User: The target is the ribonuclease VapC from Pseudomonadota, and the design is an 85-residue minibinder.

Target sequence: MRNILVDTGAIVALIRERDSAHERVVALFASLRGTDQLITTWPVVTECAFVLELHRTAFFDWLLESRVEVVDFDLQAVRSMLEWMKGYRDRQIDFADATLVWLAAARNTDLIVTTDYRDFRTYRLPNRRAFHLLLPEA

Starting binder: SSERLIRIIERKEPELYAVLRRLTRRFAETGDFSAYAEFLRRRGYSERAIRFVRFFVRTAKTRGEIEKAAAKVAVLLRQMRRRSQ

Predicted structure:
């Protein structure tokens, strides 16, 4: 049983057939095992709803009917995110990314489906491990 | 590629893919989604899931697009909730 993070770019690519990553994301979904659990955070959902403006109903239909788990968090988690962000002082770390780093640690996983290879390959989890990016780069 | 996805789905779920391809083609040709919706209801999918599938296949027109869309629906359905039988 694997917990697999999913970011905004991956979800948007699934919904938008013309997204450059669409085919790769669908193929990745075809490879998932029945015991794999997709997980994400509410900031990611908020970004998806904003980006998928004209397809918002389809996005929420997918979200509510898929087995994706949306994980909530409190201000103690935010304190942990701020501590992690100290290692990246010269960067504007996207808040949704910080929540995914927190969730990776909270669920003891390094697996992610993301289209943002540039940023995620540079992140180190609180246990100093790198993410394992499941989506093949184009 | 989409061609590889089709081969994988044909190998793993040949009967489902065949039905989805026919339903996707019928929808593309007639604009009528009712047979597609009834098939999905019988398999235990909610009206919300059925509406998402209709959205997802809405643009498939050519034979190649129909084949690709049907394979992608087979993938999506594996990740969707449905009623216990």
């Amino acid at each position: 049983m694997r917990n697999i993070l999913v970011d905004t770019g991956a979800i948007v690519a699934l919904i938008r057939e013309r997204d450059s990553a669409h085919e790769r994301v669908v193929a990745l979904f075809a490879s998932l095992r029945g015991t794999d659990q997709l997980i994400t955070t509410w900031p990611v959902v908020t970004e998806c709803a904003f980006v998928l403006e004209l397809h918002r109903t389809a996005f929420f239909d997918w979200l509510l009917e898929s087995r994706v788990e949306v994980v909530d968090f409190d201000l103690q988690a935010v304190r942990s995110m701020l501590e992690w962000m100290k290692g990246y002082r010269d960067r504007q770390i996207d808040f949704a990314d910080a929540t995914l780093v927190w969730l990776a640690a909270a669920r003891n996983t390094d697996l992610i489906v993301t289209t943002d290879y540039r940023d995620f390959r540079t992140y180190r989890l609180p246990n100093r491990r790198a993410f394992h990016l499941l989506l093949p780069e184009a | 590629s989409s061609e590889r996805l089709i081969r994988i789905i044909e190998r793993k779920e040949p009967e489902l893919y065949a039905v989805l391809r026919r339903l996707t083609r019928r929808f593309a040709e007639t604009g009528d989604f009712s047979a597609y919706a009834e098939f999905l209801r019988r398999r235990g999918y909610s009206e919300r899931a059925i509406r998402f599938v209709r959205f997802f296949v809405r643009t498939a027109k050519t034979r190649g697009e129909i084949e690709k869309a049907a394979a992608k629906v087979a993938v999506l359905l594996r990740q969707m909730r449905r009623r216990s039988q």

Where does it sit?

Model: On a mostly helical surface of VapC. Hydrophobic target residues such as Leu14, Ile15, Val26, Phe29 and Trp62 lie near the acidic Glu17, Glu23, Asp61 and Glu65. The starting binder, our first baseline, meets them mainly through helices 4 and 5. All structures here, and every gain, loss or lack of change, are computed estimates rather than measurements.

User: What do the binder substitutions p.Arg48Tyr and p.Phe52Ile do together?

Model: The candidate ranks level with the baseline, in a different pose. In helix 4, Arg48 forms salt bridges with target Asp61 and Glu65, while Phe52 lies against Ile15, Ala58, Asp61 and Trp62. Tyr48 instead hydrogen-bonds to the target backbone at Asp36 and Leu38, and Ile52 meets Leu14 and Phe29. The new contacts may offset those lost. The baseline stays.

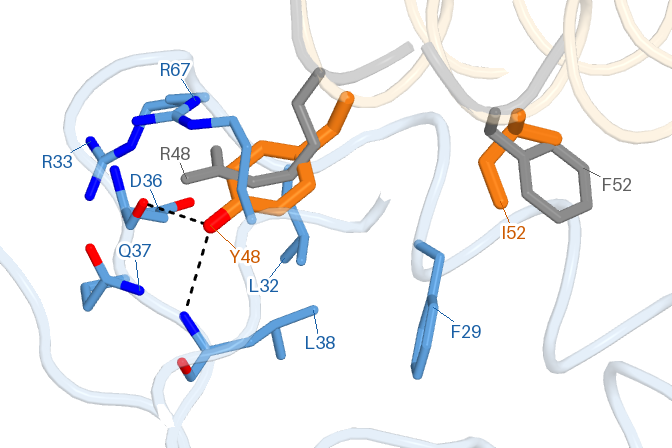
Substitutions p.Arg48Tyr and p.Phe52Ile near target Phe29, Asp36 and Leu38, with the old binder overlaid on the new pose, old side chains gray, new ones orange and target residues blue. Here and below, any dashes link polar atoms that lie close in one sampled model; the text counts only contacts that most of the models share.

User: What about p.Phe56Gly?

Model: It is predicted to be tolerated. Phe56, in helix 4, rests against target His22, whereas glycine only grazes Glu17. Losing the whole ring at no apparent cost suggests that it contributes little, though a new salt bridge from binder Lys68 to target Glu23 may compensate. Phe56 stays for now.

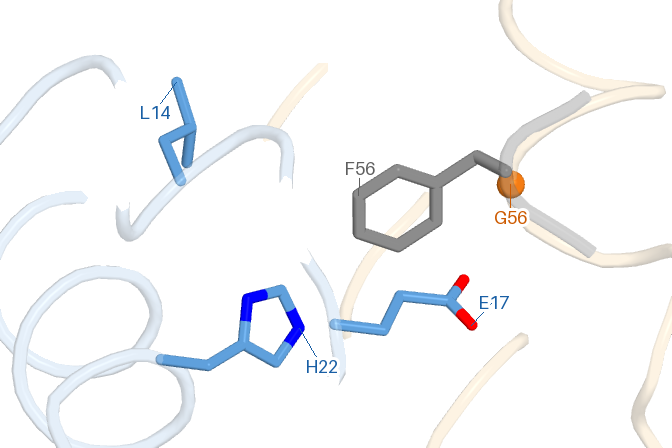
Substitution p.Phe56Gly with target Leu14, Glu17 and His22.

User: And p.Thr59Ser with p.Lys72Val?

Model: This pair is predicted to improve binding and becomes the baseline. Loop residue 59 loses its hydrogen bond to target Glu17. In helix 5, Val72 keeps the contact with target Val26 but gives up lysine's bonds to His22 and Glu23, and binder Lys68 takes over the Glu23 salt bridge. A compact hydrophobic group plausibly suits Val26, but neither substitution can be credited alone.

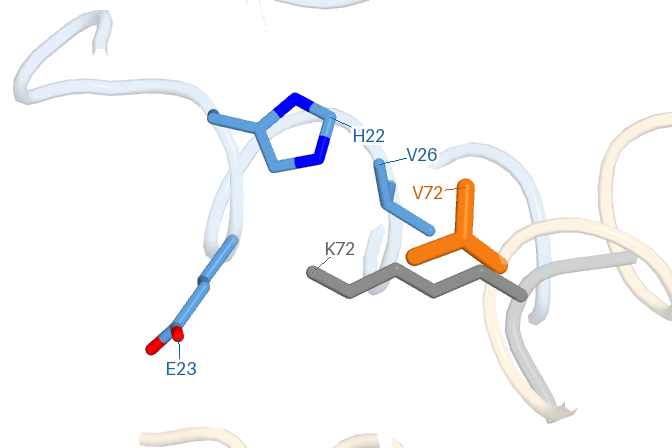
Substitution p.Lys72Val with target His22, Glu23 and Val26.

User: How do p.Ser46Asp and p.Arg48Glu fare?

Model: They rank far worse, and no reliable placement emerges. In the baseline, loop residue Ser46 hydrogen-bonds to target Glu65, and Arg48 pairs with Asp61 and Glu65. Putting negative charges opposite this acidic patch probably causes repulsion, though their separate effects are unknown. Both are dropped.

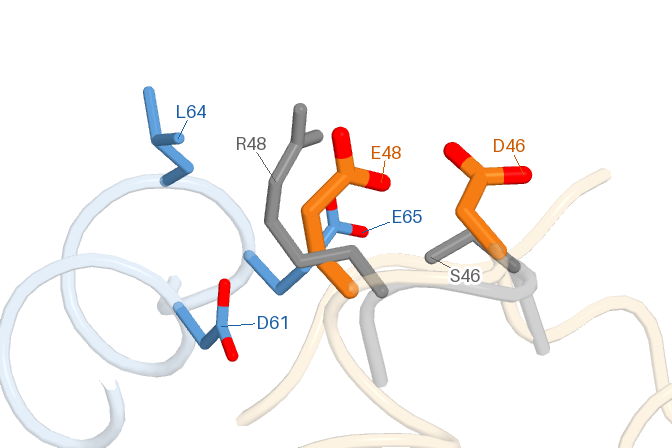
Substitutions p.Ser46Asp and p.Arg48Glu with target Asp61, Leu64 and Glu65.

User: What happens with p.Lys12Glu?

Model: The prediction is that it is harmless, with no gain to carry forward. Lys12, in helix 1, only brushes target Ala30 and Ser31, and glutamate brushes Ala30. Such slight contact with uncharged residues may explain why reversing the charge matters little.

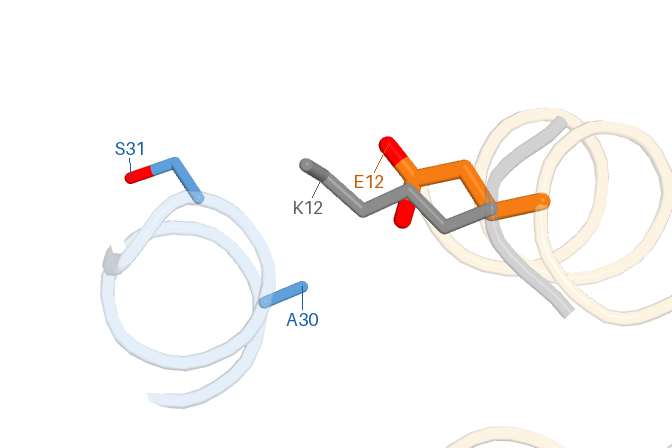
Substitution p.Lys12Glu with target Ala30 and Ser31.

User: And p.Val75Thr?

Model: It scores above the baseline and is adopted. Both side chains sit against target Val26, Phe29 and Ala30 from helix 5. Threonine keeps valine's branched shape and adds a hydroxyl, though no new hydrogen bond appears there. Meanwhile, binder Ile8 gains contact with target Ala27 and Ser31, and Ile9 with Ala30, so the benefit may come from helix 1 settling closer.

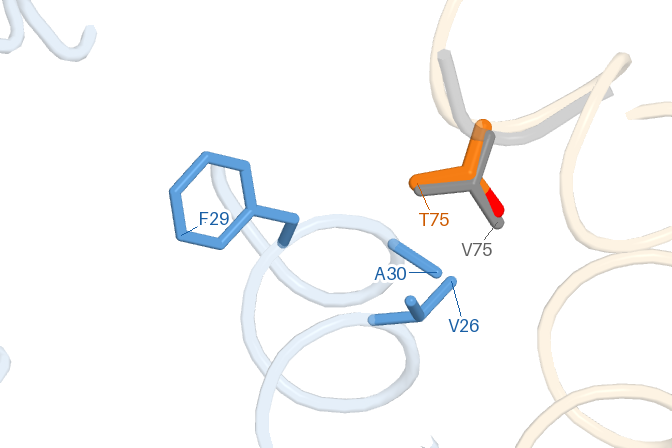
Substitution p.Val75Thr with target Val26, Phe29 and Ala30.

User: What about p.Ser46Ala plus p.Leu76Ala?

Model: Together they are predicted to impair binding severely, leaving the binder's position uncertain. Alanine cannot make the hydrogen bond from Ser46 to target Glu65, and it is probably too short to replace Leu76, which reaches from helix 5 to target Leu14. Either loss could be responsible, and both original residues stay.

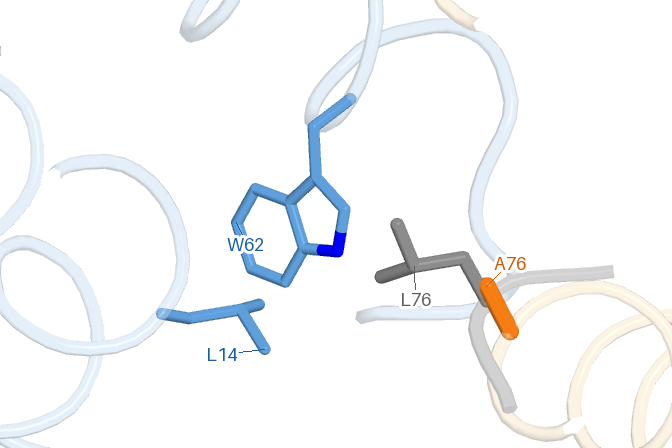
Substitution p.Leu76Ala with target Leu14 and Trp62, the candidate overlaid on the earlier pose.

User: Does p.Arg11Gly change anything?

Model: The ranking hardly moves. Neither arginine nor glycine makes lasting contact with the target from this helix 1 position. Glycine can weaken a helix, but no such penalty is evident. The baseline is unchanged.

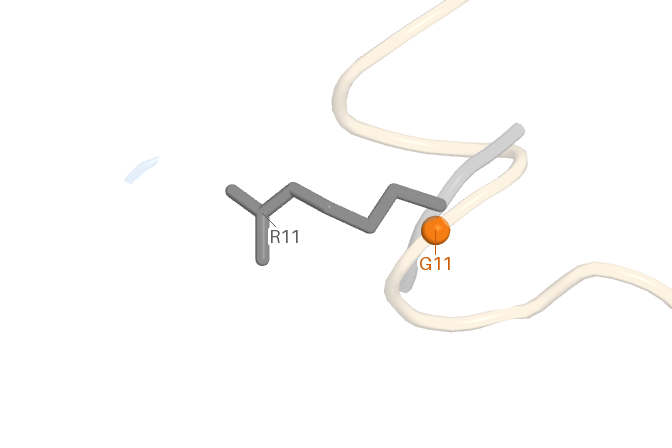
Substitution p.Arg11Gly, with no target residue close enough to draw.

User: What does p.Thr75Leu do?

Model: It is predicted to be very damaging and is discarded. Leucine still meets target Val26 and Ala30 but loses Phe29, and binder Ile8 loses its contacts with target Ala27, Ala30 and Ser31. Since valine and threonine both fit, the likely problem is a larger, differently branched side chain holding helix 1 away.

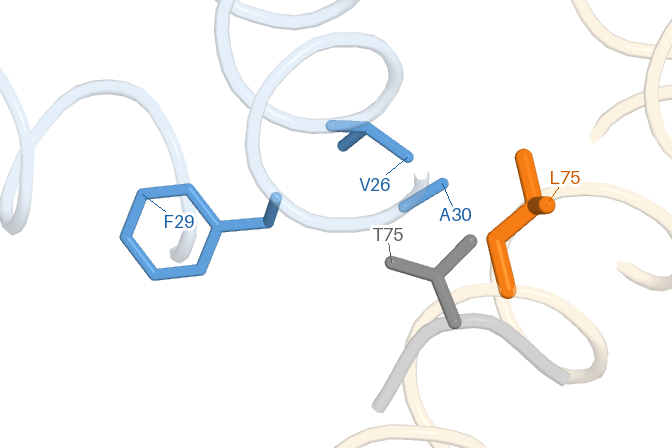
Substitution p.Thr75Leu with target Val26, Phe29 and Ala30.

User: And p.Phe52Lys?

Model: This candidate scores far below the baseline, without a dependable docking arrangement. Phe52 occupies a largely hydrophobic spot formed by target Ile15, Ala58, Asp61 and Trp62. Lysine removes the ring and would probably bury a charge, which nearby Asp61 apparently cannot make up for. Phe52 is kept.

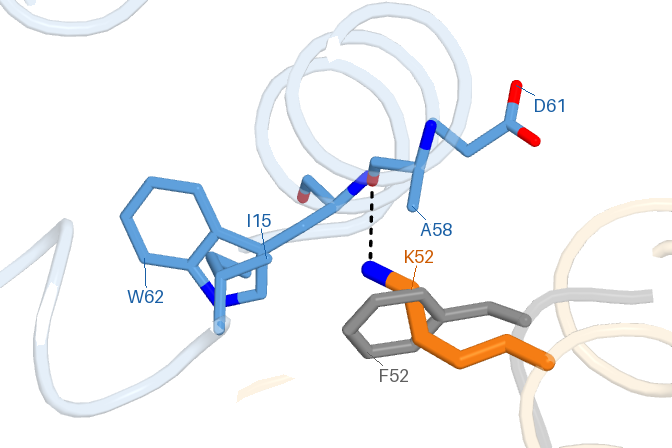
Substitution p.Phe52Lys with target Ile15, Ala58, Asp61 and Trp62.

User: How about p.Phe56Met?

Model: That is predicted to be advantageous, giving a new baseline. Phe56 by now lies against target Ile15 and Glu17, while methionine lightly skims those plus Leu14 and His22. Binder Ser59 gains a hydrogen bond to Glu17 as Arg58 loses its salt bridge there. A flexible chain may fit this edge more easily than a ring, but the contacts do not clearly explain the gain.

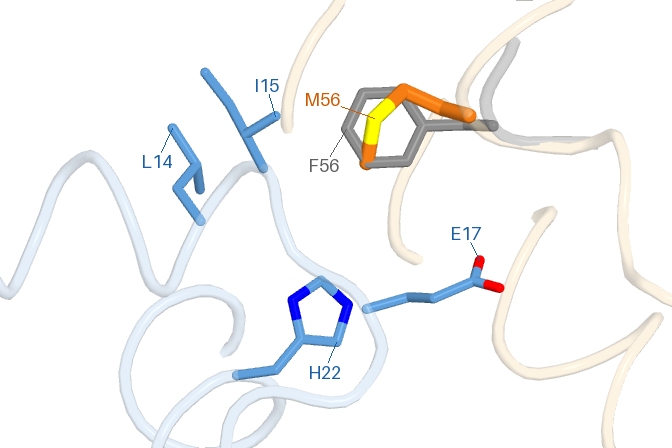
Substitution p.Phe56Met with target Leu14, Ile15, Glu17 and His22.

User: What follows from p.Ile8Asn?

Model: A large impairment of predicted binding, so Ile8 stays. Isoleucine nestles against target Ala30 and Ser31, whereas polar asparagine scarcely reaches Ala30. Binder Ile9 also loses Ala30, and Lys12 loses its hydrogen bond to the target's Ser31 backbone. This suggests that a hydrophobic residue here anchors helix 1.

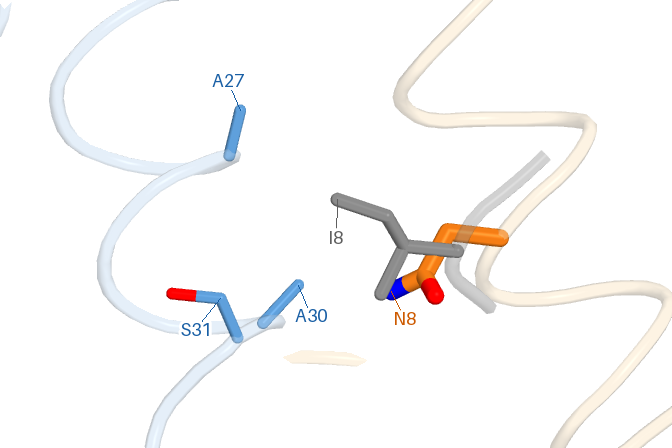
Substitution p.Ile8Asn with target Ala27, Ala30 and Ser31.

User: And p.Ser2Asn with p.Arg81Glu?

Model: The pair ranks worse and is not kept. Asn2 sits closer against target Glu23 than serine does. Arg81, in the binder's tail, hydrogen-bonds to the target backbone from Leu64 to Ser66 and rests against Arg67, while Glu81 makes no stable contact. That loss is the likelier cause, but it is not isolated, and helix 1 sheds contacts too.

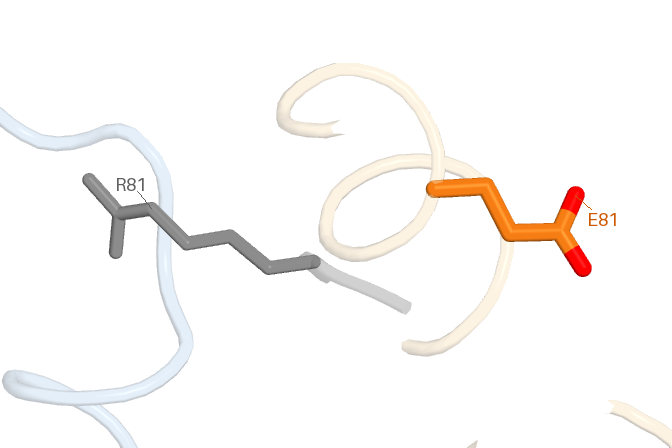
Substitution p.Arg81Glu, with the old binder overlaid on the new pose and no target residue close enough to draw.

User: What about p.Leu5His and p.Val72Glu?

Model: They are predicted to be very harmful, and the complex becomes too uncertain to read. In the baseline, Leu5 covers target Val26 and Ala27, and Val72 also touches Val26. Polar replacements probably suit this patch poorly, and Glu72 may repel target Glu23. The blame cannot be divided, and neither is retained.

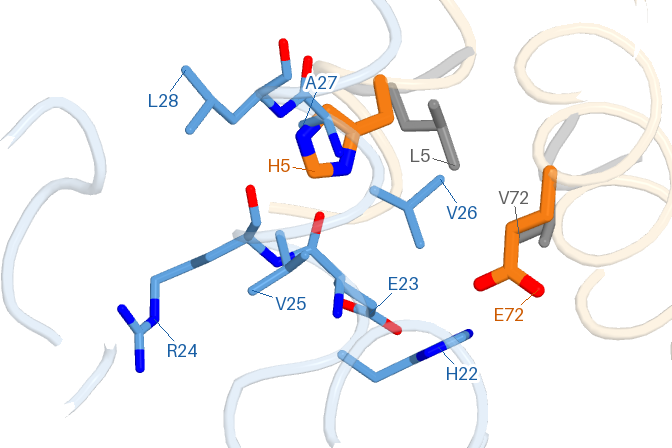
Substitutions p.Leu5His and p.Val72Glu with target His22 through Leu28, the candidate overlaid on the earlier pose.

User: How does p.Ser2Arg compare?

Model: It ranks about the same, so serine remains. Ser2, at the start of helix 1, is only marginally in contact with target Glu23. Arg2 hydrogen-bonds to it through its own backbone, while binder Ser1 loses the equivalent bond. No salt bridge forms, so the added charge seems to go unused.

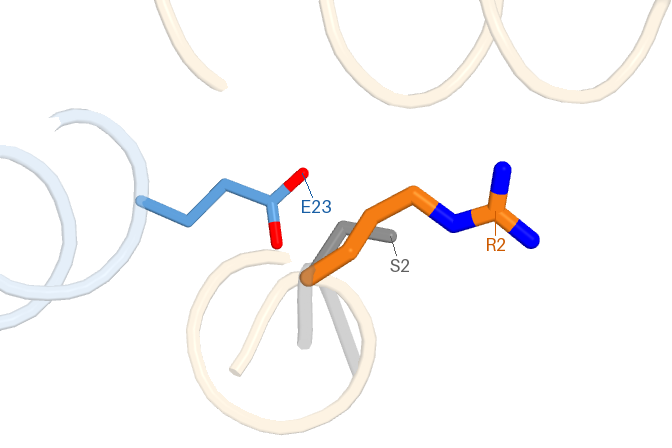
Substitution p.Ser2Arg with target Glu23.

User: And p.Phe55Tyr?

Model: It is predicted to be tolerated without benefit and is not adopted. Either ring in helix 4 lies against target His55 and Ala58. Tyrosine adds a hydrogen bond to His55, but binder Ser59 loses its bond to target Glu17, so the effects may cancel.

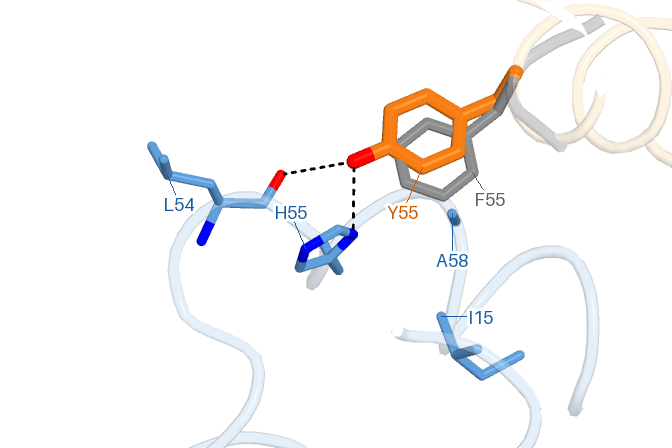
Substitution p.Phe55Tyr with target Ile15, Leu54, His55 and Ala58.

User: Which design ranks best overall?

Model: The one carrying p.Phe56Met, p.Thr59Ser, p.Lys72Val and p.Val75Thr. It ranks far better than the start, and its interface is predicted with confidence.

Final binder: SSERLIRIIERKEPELYAVLRRLTRRFAETGDFSAYAEFLRRRGYSERAIRFVRFMVRSAKTRGEIEKAAAVVATLLRQMRRRSQ

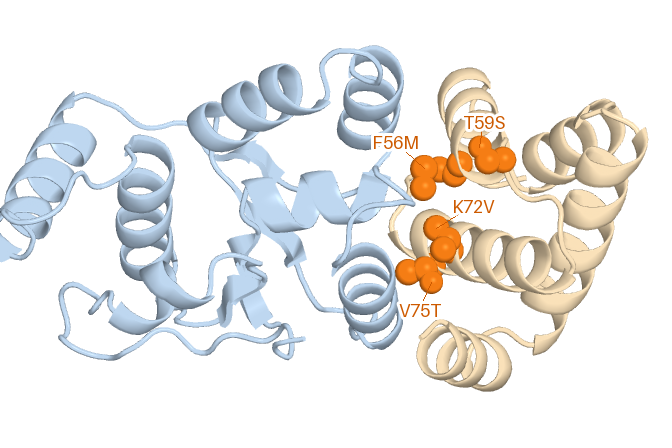
The whole final complex, with the target pale blue, the binder pale orange and side chains that differ from the start as orange spheres.

User: What does this target want from a binder?

Model: The predictions favor close, mostly hydrophobic cover of the target helix from Val26 to Ser31. That means binder Ile8 and a small branched residue at 75, with threonine ahead of valine. Leu5 and Val72 probably help as well, though they change only in pairs. Nearby, binder Lys68 pairs with target Glu23.

They also favor Phe52 against target Ala58 and Trp62, an aromatic ring at 55 and methionine at 56, with Leu76 probably useful against target Leu14. The acidic Asp61 and Glu65 appear to want positive charges and hydrogen-bond donors, supplied by binder Ser46, Arg48 and Arg51, while Arg81 holds the neighboring target backbone.

Binder positions 2, 11 and 12 each accept a very different side chain. The choices to avoid are leucine at 75, asparagine at 8 and lysine at 52. Paired substitutions also warn against acidic residues at 46, 48, 72 or 81, histidine at 5, and trimming both 46 and 76 to alanine.